# Editing a nanobody against a Rieske domain-containing protein

The target is a Rieske domain-containing protein from Candidatus Rokubacteria bacterium.

Target sequence: MARFVTVAKADSIQPGQLVKVEIDNFPVAVANVGGTFHAFDDTCTHEDCSLADGELVRTVVTCPCHFAEFDVRTGAVLAPPATVPLKVYPVRVQGNDLQVEF

Starting nanobody, numbered sequentially along the chain: EVQLVESGGGLVQPGGSLTLSCAASGFSISNKKNAWYRQAPGKKRELVAGILVLGKKVYMDSVKGRFTISRDNAKNSVYLQMNSLRAEDTAVYYCATTWYAGGKRDDVWGQGTLVTVSS

This is the structural model for those sequences.
Amino acid sequence: MARFVTVAKADSIQPGQLVKVEIDNFPVAVANVGGTFHAFDDTCTHEDCSLADGELVRTVVTCPCHFAEFDVRTGAVLAPPATVPLKVYPVRVQGNDLQVEF
Amino acid sequence: EVQLVESGGGLVQPGGSLTLSCAASGFSISNKKNAWYRQAPGKKRELVAGILVLGKKVYMDSVKGRFTISRDNAKNSVYLQMNSLRAEDTAVYYCATTWYAGGKRDDVWGQGTLVTVSS
């Protein structure tokens, strides 16, 4: 049964930041896009590279290994070599608790 | 006309060094993703090194410690310093610049410069 899991304090992730968290031993990336949070699988769908080690610019994350690009809002592939979208997860903020539905 | 032009390729002995240059015209390389790719005969094009929009540098594992990517915004140019060259570094090297404008991805590629590492 999916549930909301508190993963961070919302104010600890500033706009433009991209961080890695773990939920049930799965790495999940969280992006703050202009005050709106997005959560998605941290593992690039091309190879086992951490997207949190890459770069977030506006809504686009670039994987640091082979420069695959994804839209963090939808998980859509924007540039090769990845061909499979990222799984994205619902996010909410309650008080200062950033929560991901996992 | 937007253009990237590579130069500096050539024949070099194993253990030698080369500096590749990539000059941009018709657009600015500033605040864009700049990268060097290479393609050896019979192989797929692969990322060698890149500078992300915010300045982070990345390298493929086999070139870490040997190659250095840099850019000079005043000269509108990207460089790849290649040291301790090996036979497996033989390839055509391409520079590329990527950016988003109005939600649309734009991509500029050079024609390539050949690097041959041979005794």
């Amino acid at each position: 049964m999916a549930r909301f899991v508190t993963v961070a304090k919302a104010d600890s992730i500033q706009p433009g930041q991209l961080v890695k968290v773990e939920i049930d031993n799965f790495p999940v990336a969280v992006a703050n896009v202009g005050g709106t949070f997005h959560a998605f699988d941290d593992t690039c769908t091309h190879e086992d590279c951490s997207l949190a080690d890459g770069e977030l610019v506006r809504t686009v994350v670039t994987c640091p290994c082979h420069f695959a690009e994804f839209d963090v809002r939808t998980g859509a592939v924007l540039a090769p070599p990845a061909t499979v979208p990222l799984k994205v997860y619902p996010v909410r903020v309650q008080g200062n608790d950033l929560q991901v539905e996992f | 006309e937007v253009q990237l032009v590579e130069s500096g390729g050539g024949l070099v002995q194993p253990g030698g060094s080369l500096t590749l240059s990539c000059a941009a015209s018709g657009f600015s390389i500033s605040n864009k993703k700049n990268a060097w790719y290479r393609q050896a005969p019979g192989k797929k094009r692969e990322l060698v090194a890149g500078i992300l929009v915010l300045g982070k540098k990345v390298y493929m594992d086999s070139v870490k410690g040997r190659f250095t990517i840099s850019r000079d915004n005043a000269k509108n140019s990207v460089y790849l310093q290649m040291n301790s060259l090996r036979a497996e570094d033989t390839a055509v090297y391409y520079c590329a610049t990527t950016w988003y404008a109005g939600g649309k991805r734009d991509d500029v590629w050079g024609q390539g410069t050949l690097v041959t590492v041979s005794s």

All structures and binding outcomes here are computed, not measured.

1. What does Lys33→Tyr + Ala35→Ile + Leu54→Thr in the nanobody do to binding? It is predicted to impair it severely, so the starting design remains the baseline. In that design, Lys33 in CDR1 forms a salt bridge with target Glu69, Ala35 rests against target Phe67, and Leu54 in CDR2 touches target Glu55. The candidate has no reliable bound structure. Lost charge or crowding near Phe67 could be responsible.

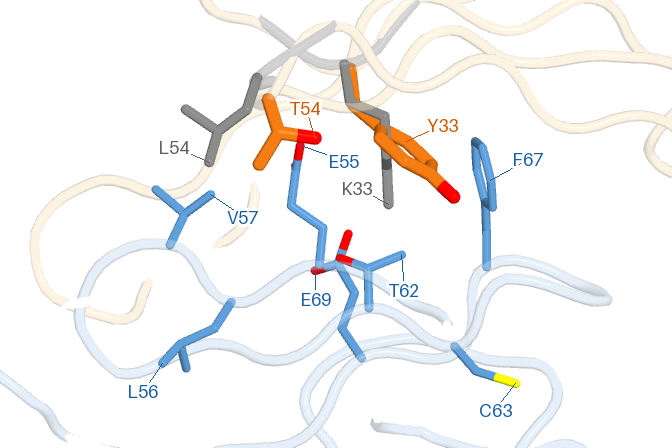
Lys33→Tyr and Leu54→Thr overlaid on the baseline pose, with old side chains gray, new ones orange, and target residues, including Glu55, Phe67 and Glu69, blue. Throughout, dashed lines are the polar contacts of just the one model drawn; a bond that most other predictions lack is treated as absent in the text.

2. Does Leu52→Tyr affect how the nanobody binds? It seems to: predicted binding weakens sharply. Leu52 in CDR2 nestles against target Glu55, Thr62 and Phe67, whereas the tyrosine version cannot be placed with confidence. The larger ring or its polar hydroxyl may fit this spot poorly.

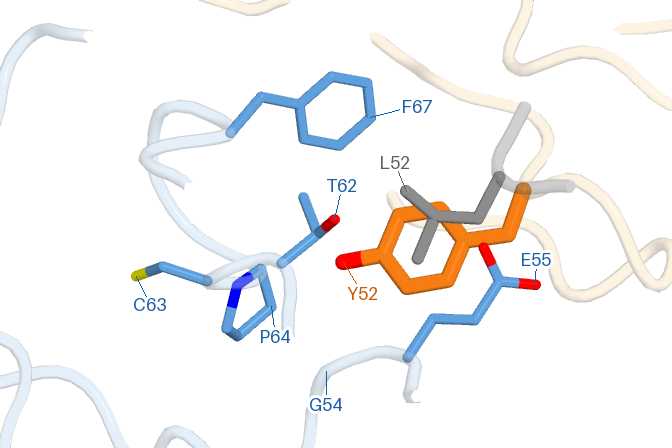
Leu52→Tyr beside target Glu55, Thr62, Pro64 and Phe67.

3. Is Gly50→Met + Ile51→Met + Arg105→Met harmful or helpful to the complex? Very harmful, by prediction. Gly50 and Ile51 only graze target Phe67, while Arg105 in CDR3 pairs with target Glu69 and touches Ala79. No dependable pose emerges with the methionines. Losing the salt bridge is a plausible cause, as is adding bulk where glycine had no side chain.

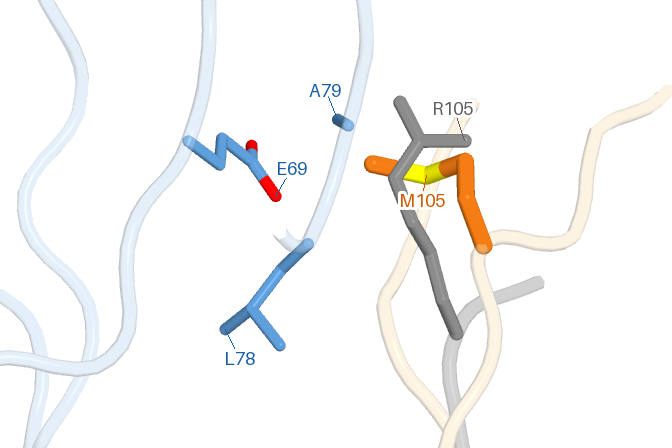
Arg105→Met near target Glu69, Leu78 and Ala79.

4. Which binds more tightly, the Lys33→Arg + Leu52→Phe candidate or the baseline? The candidate is predicted to, and it becomes the baseline. Arg33 keeps the salt bridge to target Glu69, adds a hydrogen bond to Thr62, and lies against Thr62 and Phe67. Phe52 retains leucine's contacts and also reaches target Gly54 and Pro64, although binder Leu54 stops packing against Glu55. Both broad, flat side chains seem to cover more surface, and neither can take sole credit.

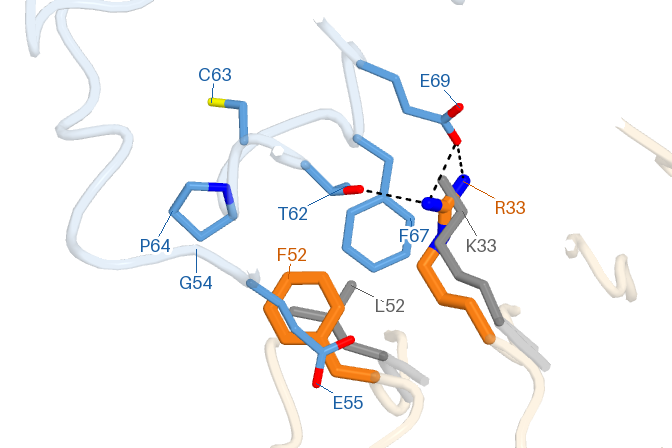
Leu52→Phe and Lys33→Arg with target Gly54, Thr62, Pro64, Phe67 and Glu69.

5. What does Arg33→Trp do to binding? It greatly impairs predicted binding. Arginine's links to target Thr62, Phe67 and Glu69 give way to an uncertain pose. Tryptophan is flat too, but it is bulky and uncharged, so it probably cannot stand in beside the acidic Glu69.

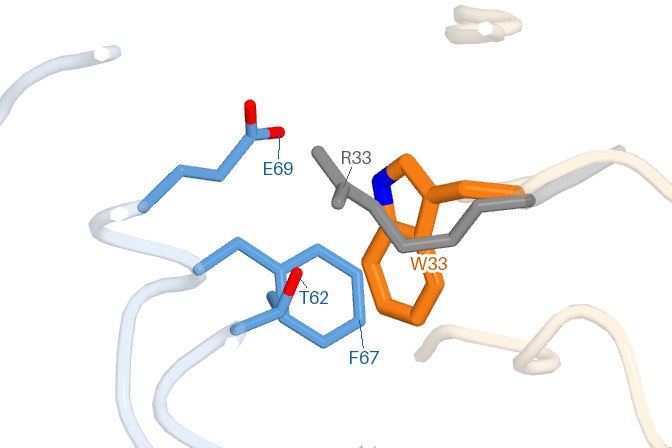
Arg33→Trp overlaid on the baseline pose, near target Thr62, Phe67 and Glu69.

6. Does Phe52→Ile change binding? Apparently so: modelled binding is far weaker, with no trustworthy placement on the target. Phe52 spreads across target Gly54, Glu55, Thr62, Pro64 and Phe67. Isoleucine is also hydrophobic but is shorter and branches near the backbone, which suggests that shape matters here.

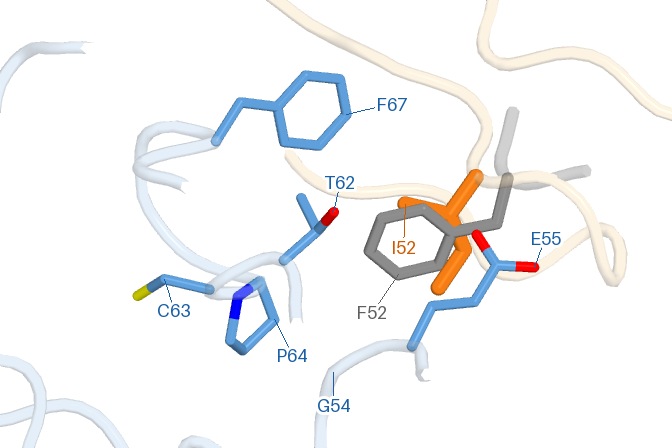
Phe52→Ile beside target Gly54, Thr62, Pro64 and Phe67.

7. Does Phe52→Met + Val53→Ala help or harm the complex? It is predicted to harm it. Met52 keeps most of the ring's contacts but misses target Pro64. Ala53 preserves the backbone hydrogen bond to target Glu55 but no longer reaches Val57. Elsewhere, binder Leu54 regains its packing against Glu55, and binder Arg105 loses touch with target Ala79. Thinner hydrophobic contact at either edited site could explain the decline.

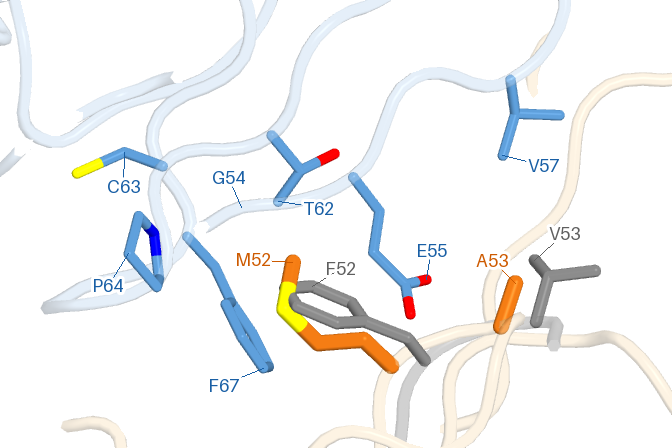
Phe52→Met and Val53→Ala with target Glu55, Val57, Pro64 and Phe67.

8. Which holds the target better, Gly50→Ala + Tyr100→Trp + Arg105→Lys or the baseline? The baseline, by a wide computed margin. Its Tyr100 in CDR3 leans on target Val60 and hydrogen-bonds to Glu69, which also pairs with binder Arg105. Tryptophan lacks the hydroxyl, lysine offers fewer hydrogen-bonding options, and Ala50 adds a methyl near target Phe67. The candidate's pose is unresolved, and these effects cannot be separated.

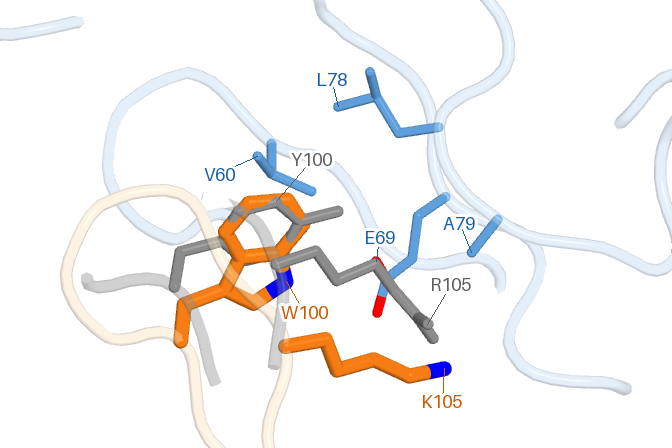
Tyr100→Trp and Arg105→Lys near target Val60, Glu69, Leu78 and Ala79.

9. How does binding respond to Arg33→Tyr + Phe52→Leu? It is predicted to fall steeply, leaving no clear pose. Position 33 loses the charge that pairs with target Glu69, and position 52 loses the ring that reaches target Gly54 and Pro64. Since the starting design forms an interface with Leu52, tyrosine is the likelier source of the disruption.

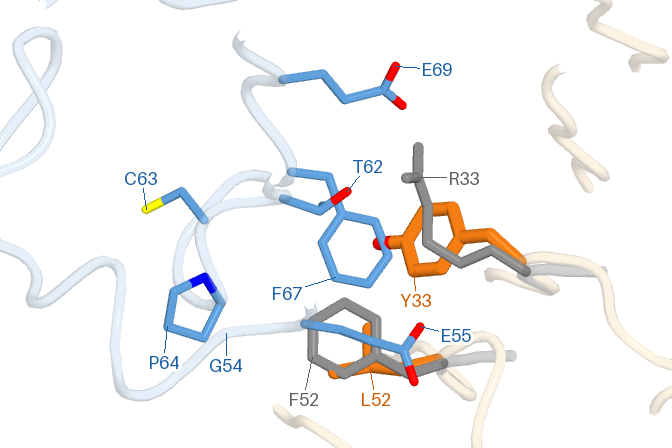
Phe52→Leu and Arg33→Tyr overlaid on the baseline pose, near target Thr62, Pro64, Phe67 and Glu69.

10. Does Phe52→Pro + Leu54→Glu + Arg105→Glu affect binding? It seems to: computed binding is much weaker, and the new contacts cannot be read reliably. Proline removes the aromatic ring and constrains the CDR2 backbone. The glutamates replace residues that bond to target Glu55 and Glu69, so repulsion between like charges may add to the damage.

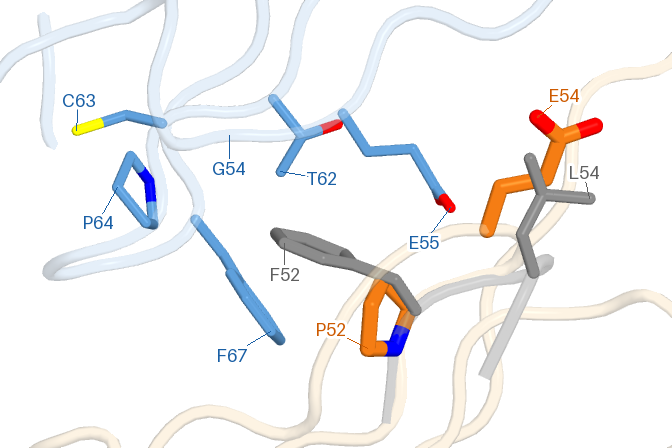
Phe52→Pro and Leu54→Glu overlaid on the baseline pose, near target Glu55, Pro64 and Phe67.

11. Is Leu54→Ser harmful or helpful? Helpful, according to the prediction, and it joins the baseline. Leu54 holds target Glu55 only through a backbone hydrogen bond. Serine keeps that bond and adds another through its side chain. A small hydroxyl donor appears to suit this acidic neighbor better than a hydrocarbon does.

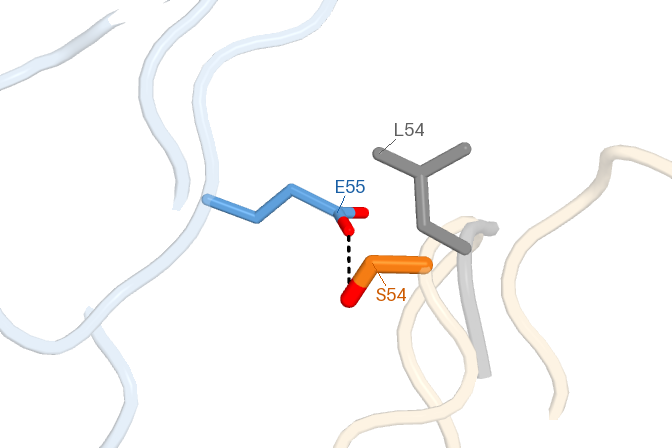
Leu54→Ser beside target Glu55.

12. Which is the tighter binder, Ser54→Arg + Lys104→Ile or the baseline? The candidate, as modelled, so both edits carry forward. Arg54 keeps the backbone bond to target Glu55 and replaces serine's side-chain bond with a salt bridge and packing. It also hydrogen-bonds to the backbone of target Leu56. Position 104 in CDR3 has no lasting target contact before or after. The contacts point to arginine, but its effect is not isolated.

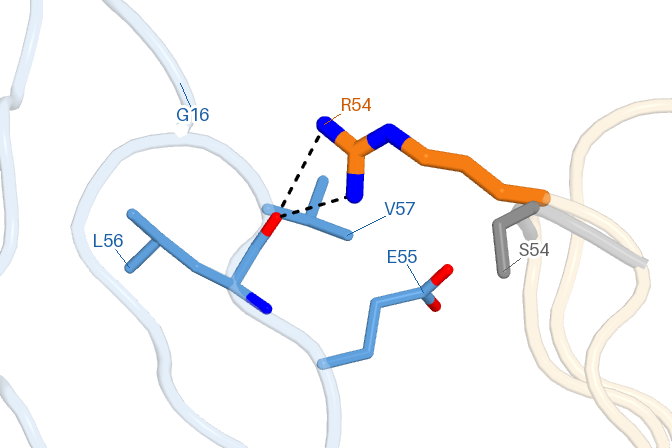
Ser54→Arg with target Gly16, Glu55, Leu56 and Val57.

13. What does Phe52→Tyr + Arg105→Tyr do to binding? It is expected to impair it badly, and no convincing complex emerges. Tyr105 cannot reproduce arginine's salt bridge to target Glu69. Tyr52 adds a hydroxyl to a ring nestled against target Thr62, Pro64 and Phe67. Either could hurt, and tyrosine at 52 also fares poorly on its own in candidate 2.

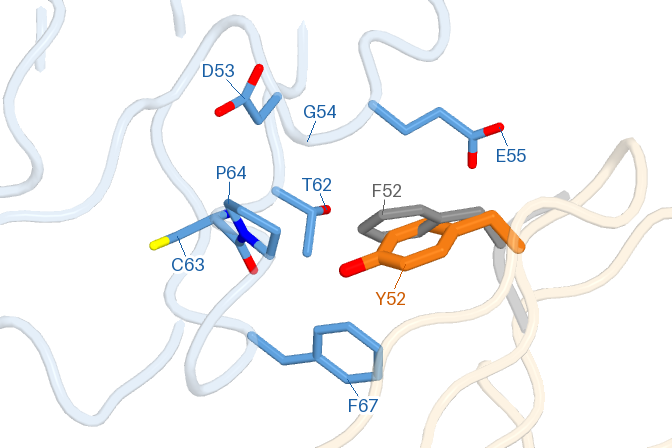
Phe52→Tyr overlaid on the baseline pose, near target Asp53, Gly54, Thr62, Pro64 and Phe67.

14. Does Arg33→Tyr + Lys56→Asn alter binding? It appears to: predicted binding drops heavily, and the pose is uncertain. In the baseline, Arg33 pairs with target Glu69, and Lys56 in CDR2 hydrogen-bonds to the backbone of target Asp53. Both edits remove positive charge facing an acidic surface. Tyr33 is a recurring suspect, while the role of Asn56 remains unknown.

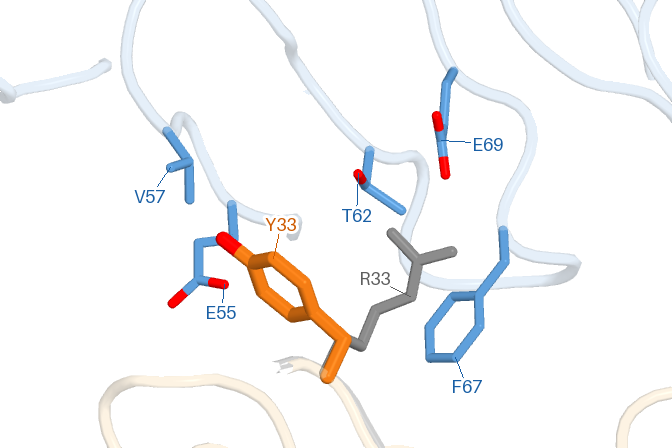
Arg33→Tyr overlaid on the baseline pose, near target Thr62, Phe67 and Glu69.

15. Is Arg54→Ser + Tyr100→Arg + Asp107→Glu helpful or harmful? Harmful, in the modelled complex. Ser54 trades arginine's wider contacts with target Glu55 and Leu56 for hydrogen bonding to Glu55 alone. Arg100 still touches target Val60, reaches Leu78 and forms a salt bridge with Glu69, replacing tyrosine's hydrogen bond and packing there. Position 107 makes no stable target contact in either form. The new salt bridge evidently does not make this combination a gain.

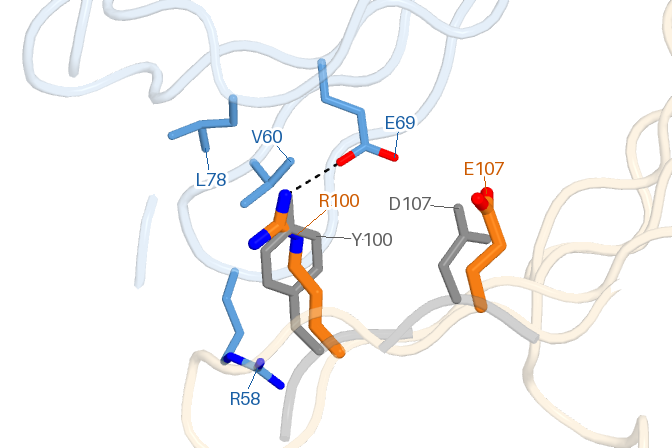
Tyr100→Arg and Asp107→Glu with target Arg58, Val60, Glu69 and Leu78.

16. Which binds more tightly, Arg54→Ser + Thr98→Val + Asp107→Glu or the baseline? The prediction favors the candidate, which becomes the baseline. Ser54 again gives up the salt bridge to target Glu55 for a hydrogen bond. In CDR3, Val98 only brushes target Glu69, as threonine did, and Glu107 has no persistent target contact. The contacts do not explain the gain. Candidate 15 shares the edits at 54 and 107, so the difference between them lies in adding Val98, keeping Tyr100, or both.

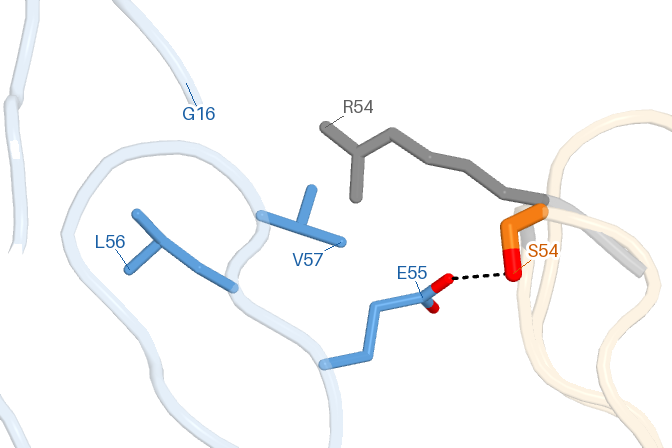
Arg54→Ser with target Gly16, Glu55, Leu56 and Val57.

Candidate 16 is the best design overall, with a confidently modelled interface and far better predicted binding than the start. It carries Lys33→Arg + Leu52→Phe + Leu54→Ser + Thr98→Val + Lys104→Ile + Asp107→Glu.

Final sequence: EVQLVESGGGLVQPGGSLTLSCAASGFSISNKRNAWYRQAPGKKRELVAGIFVSGKKVYMDSVKGRFTISRDNAKNSVYLQMNSLRAEDTAVYYCATVWYAGGIRDEVWGQGTLVTVSS

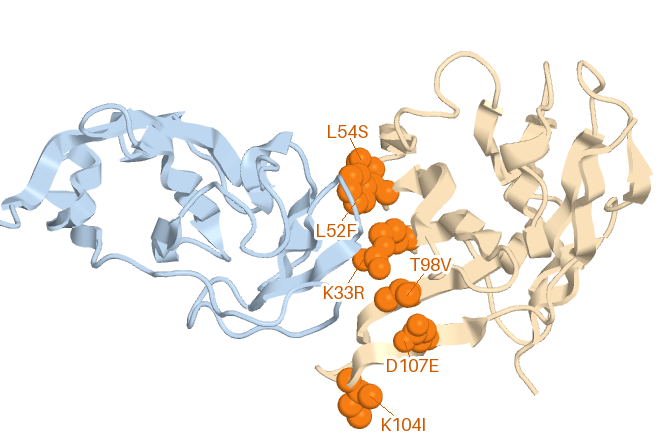
The final complex, with the target pale blue, the binder pale orange, and side chains that differ from the start as orange spheres.

The predictions favor a binder that covers the target's patch around Thr62, Pro64 and Phe67 while supplying partners for its Glu55 and Glu69. Phenylalanine is the preferred residue tried at binder position 52, with Ala35, Val58 and framework Leu47 adding nonpolar contact to target Phe67. Binder Arg33 and Arg105 give target Glu69 positive charge, and Tyr100 gives it a hydrogen bond.

Along CDR2, binder Val53 covers target Val57, and Lys56 bonds to the backbone of target Asp53. Position 54 favors a side chain that can bond to target Glu55, with both serine and arginine appearing in improved designs. The individual value of the edits at 98, 104 and 107 is unresolved.

The predictions argue most directly against tryptophan at binder position 33 and tyrosine or isoleucine at 52. Every candidate with Tyr33, or without Arg105, also fares far worse, though always alongside other edits. New acidic side chains facing the target's glutamates are probably best avoided too.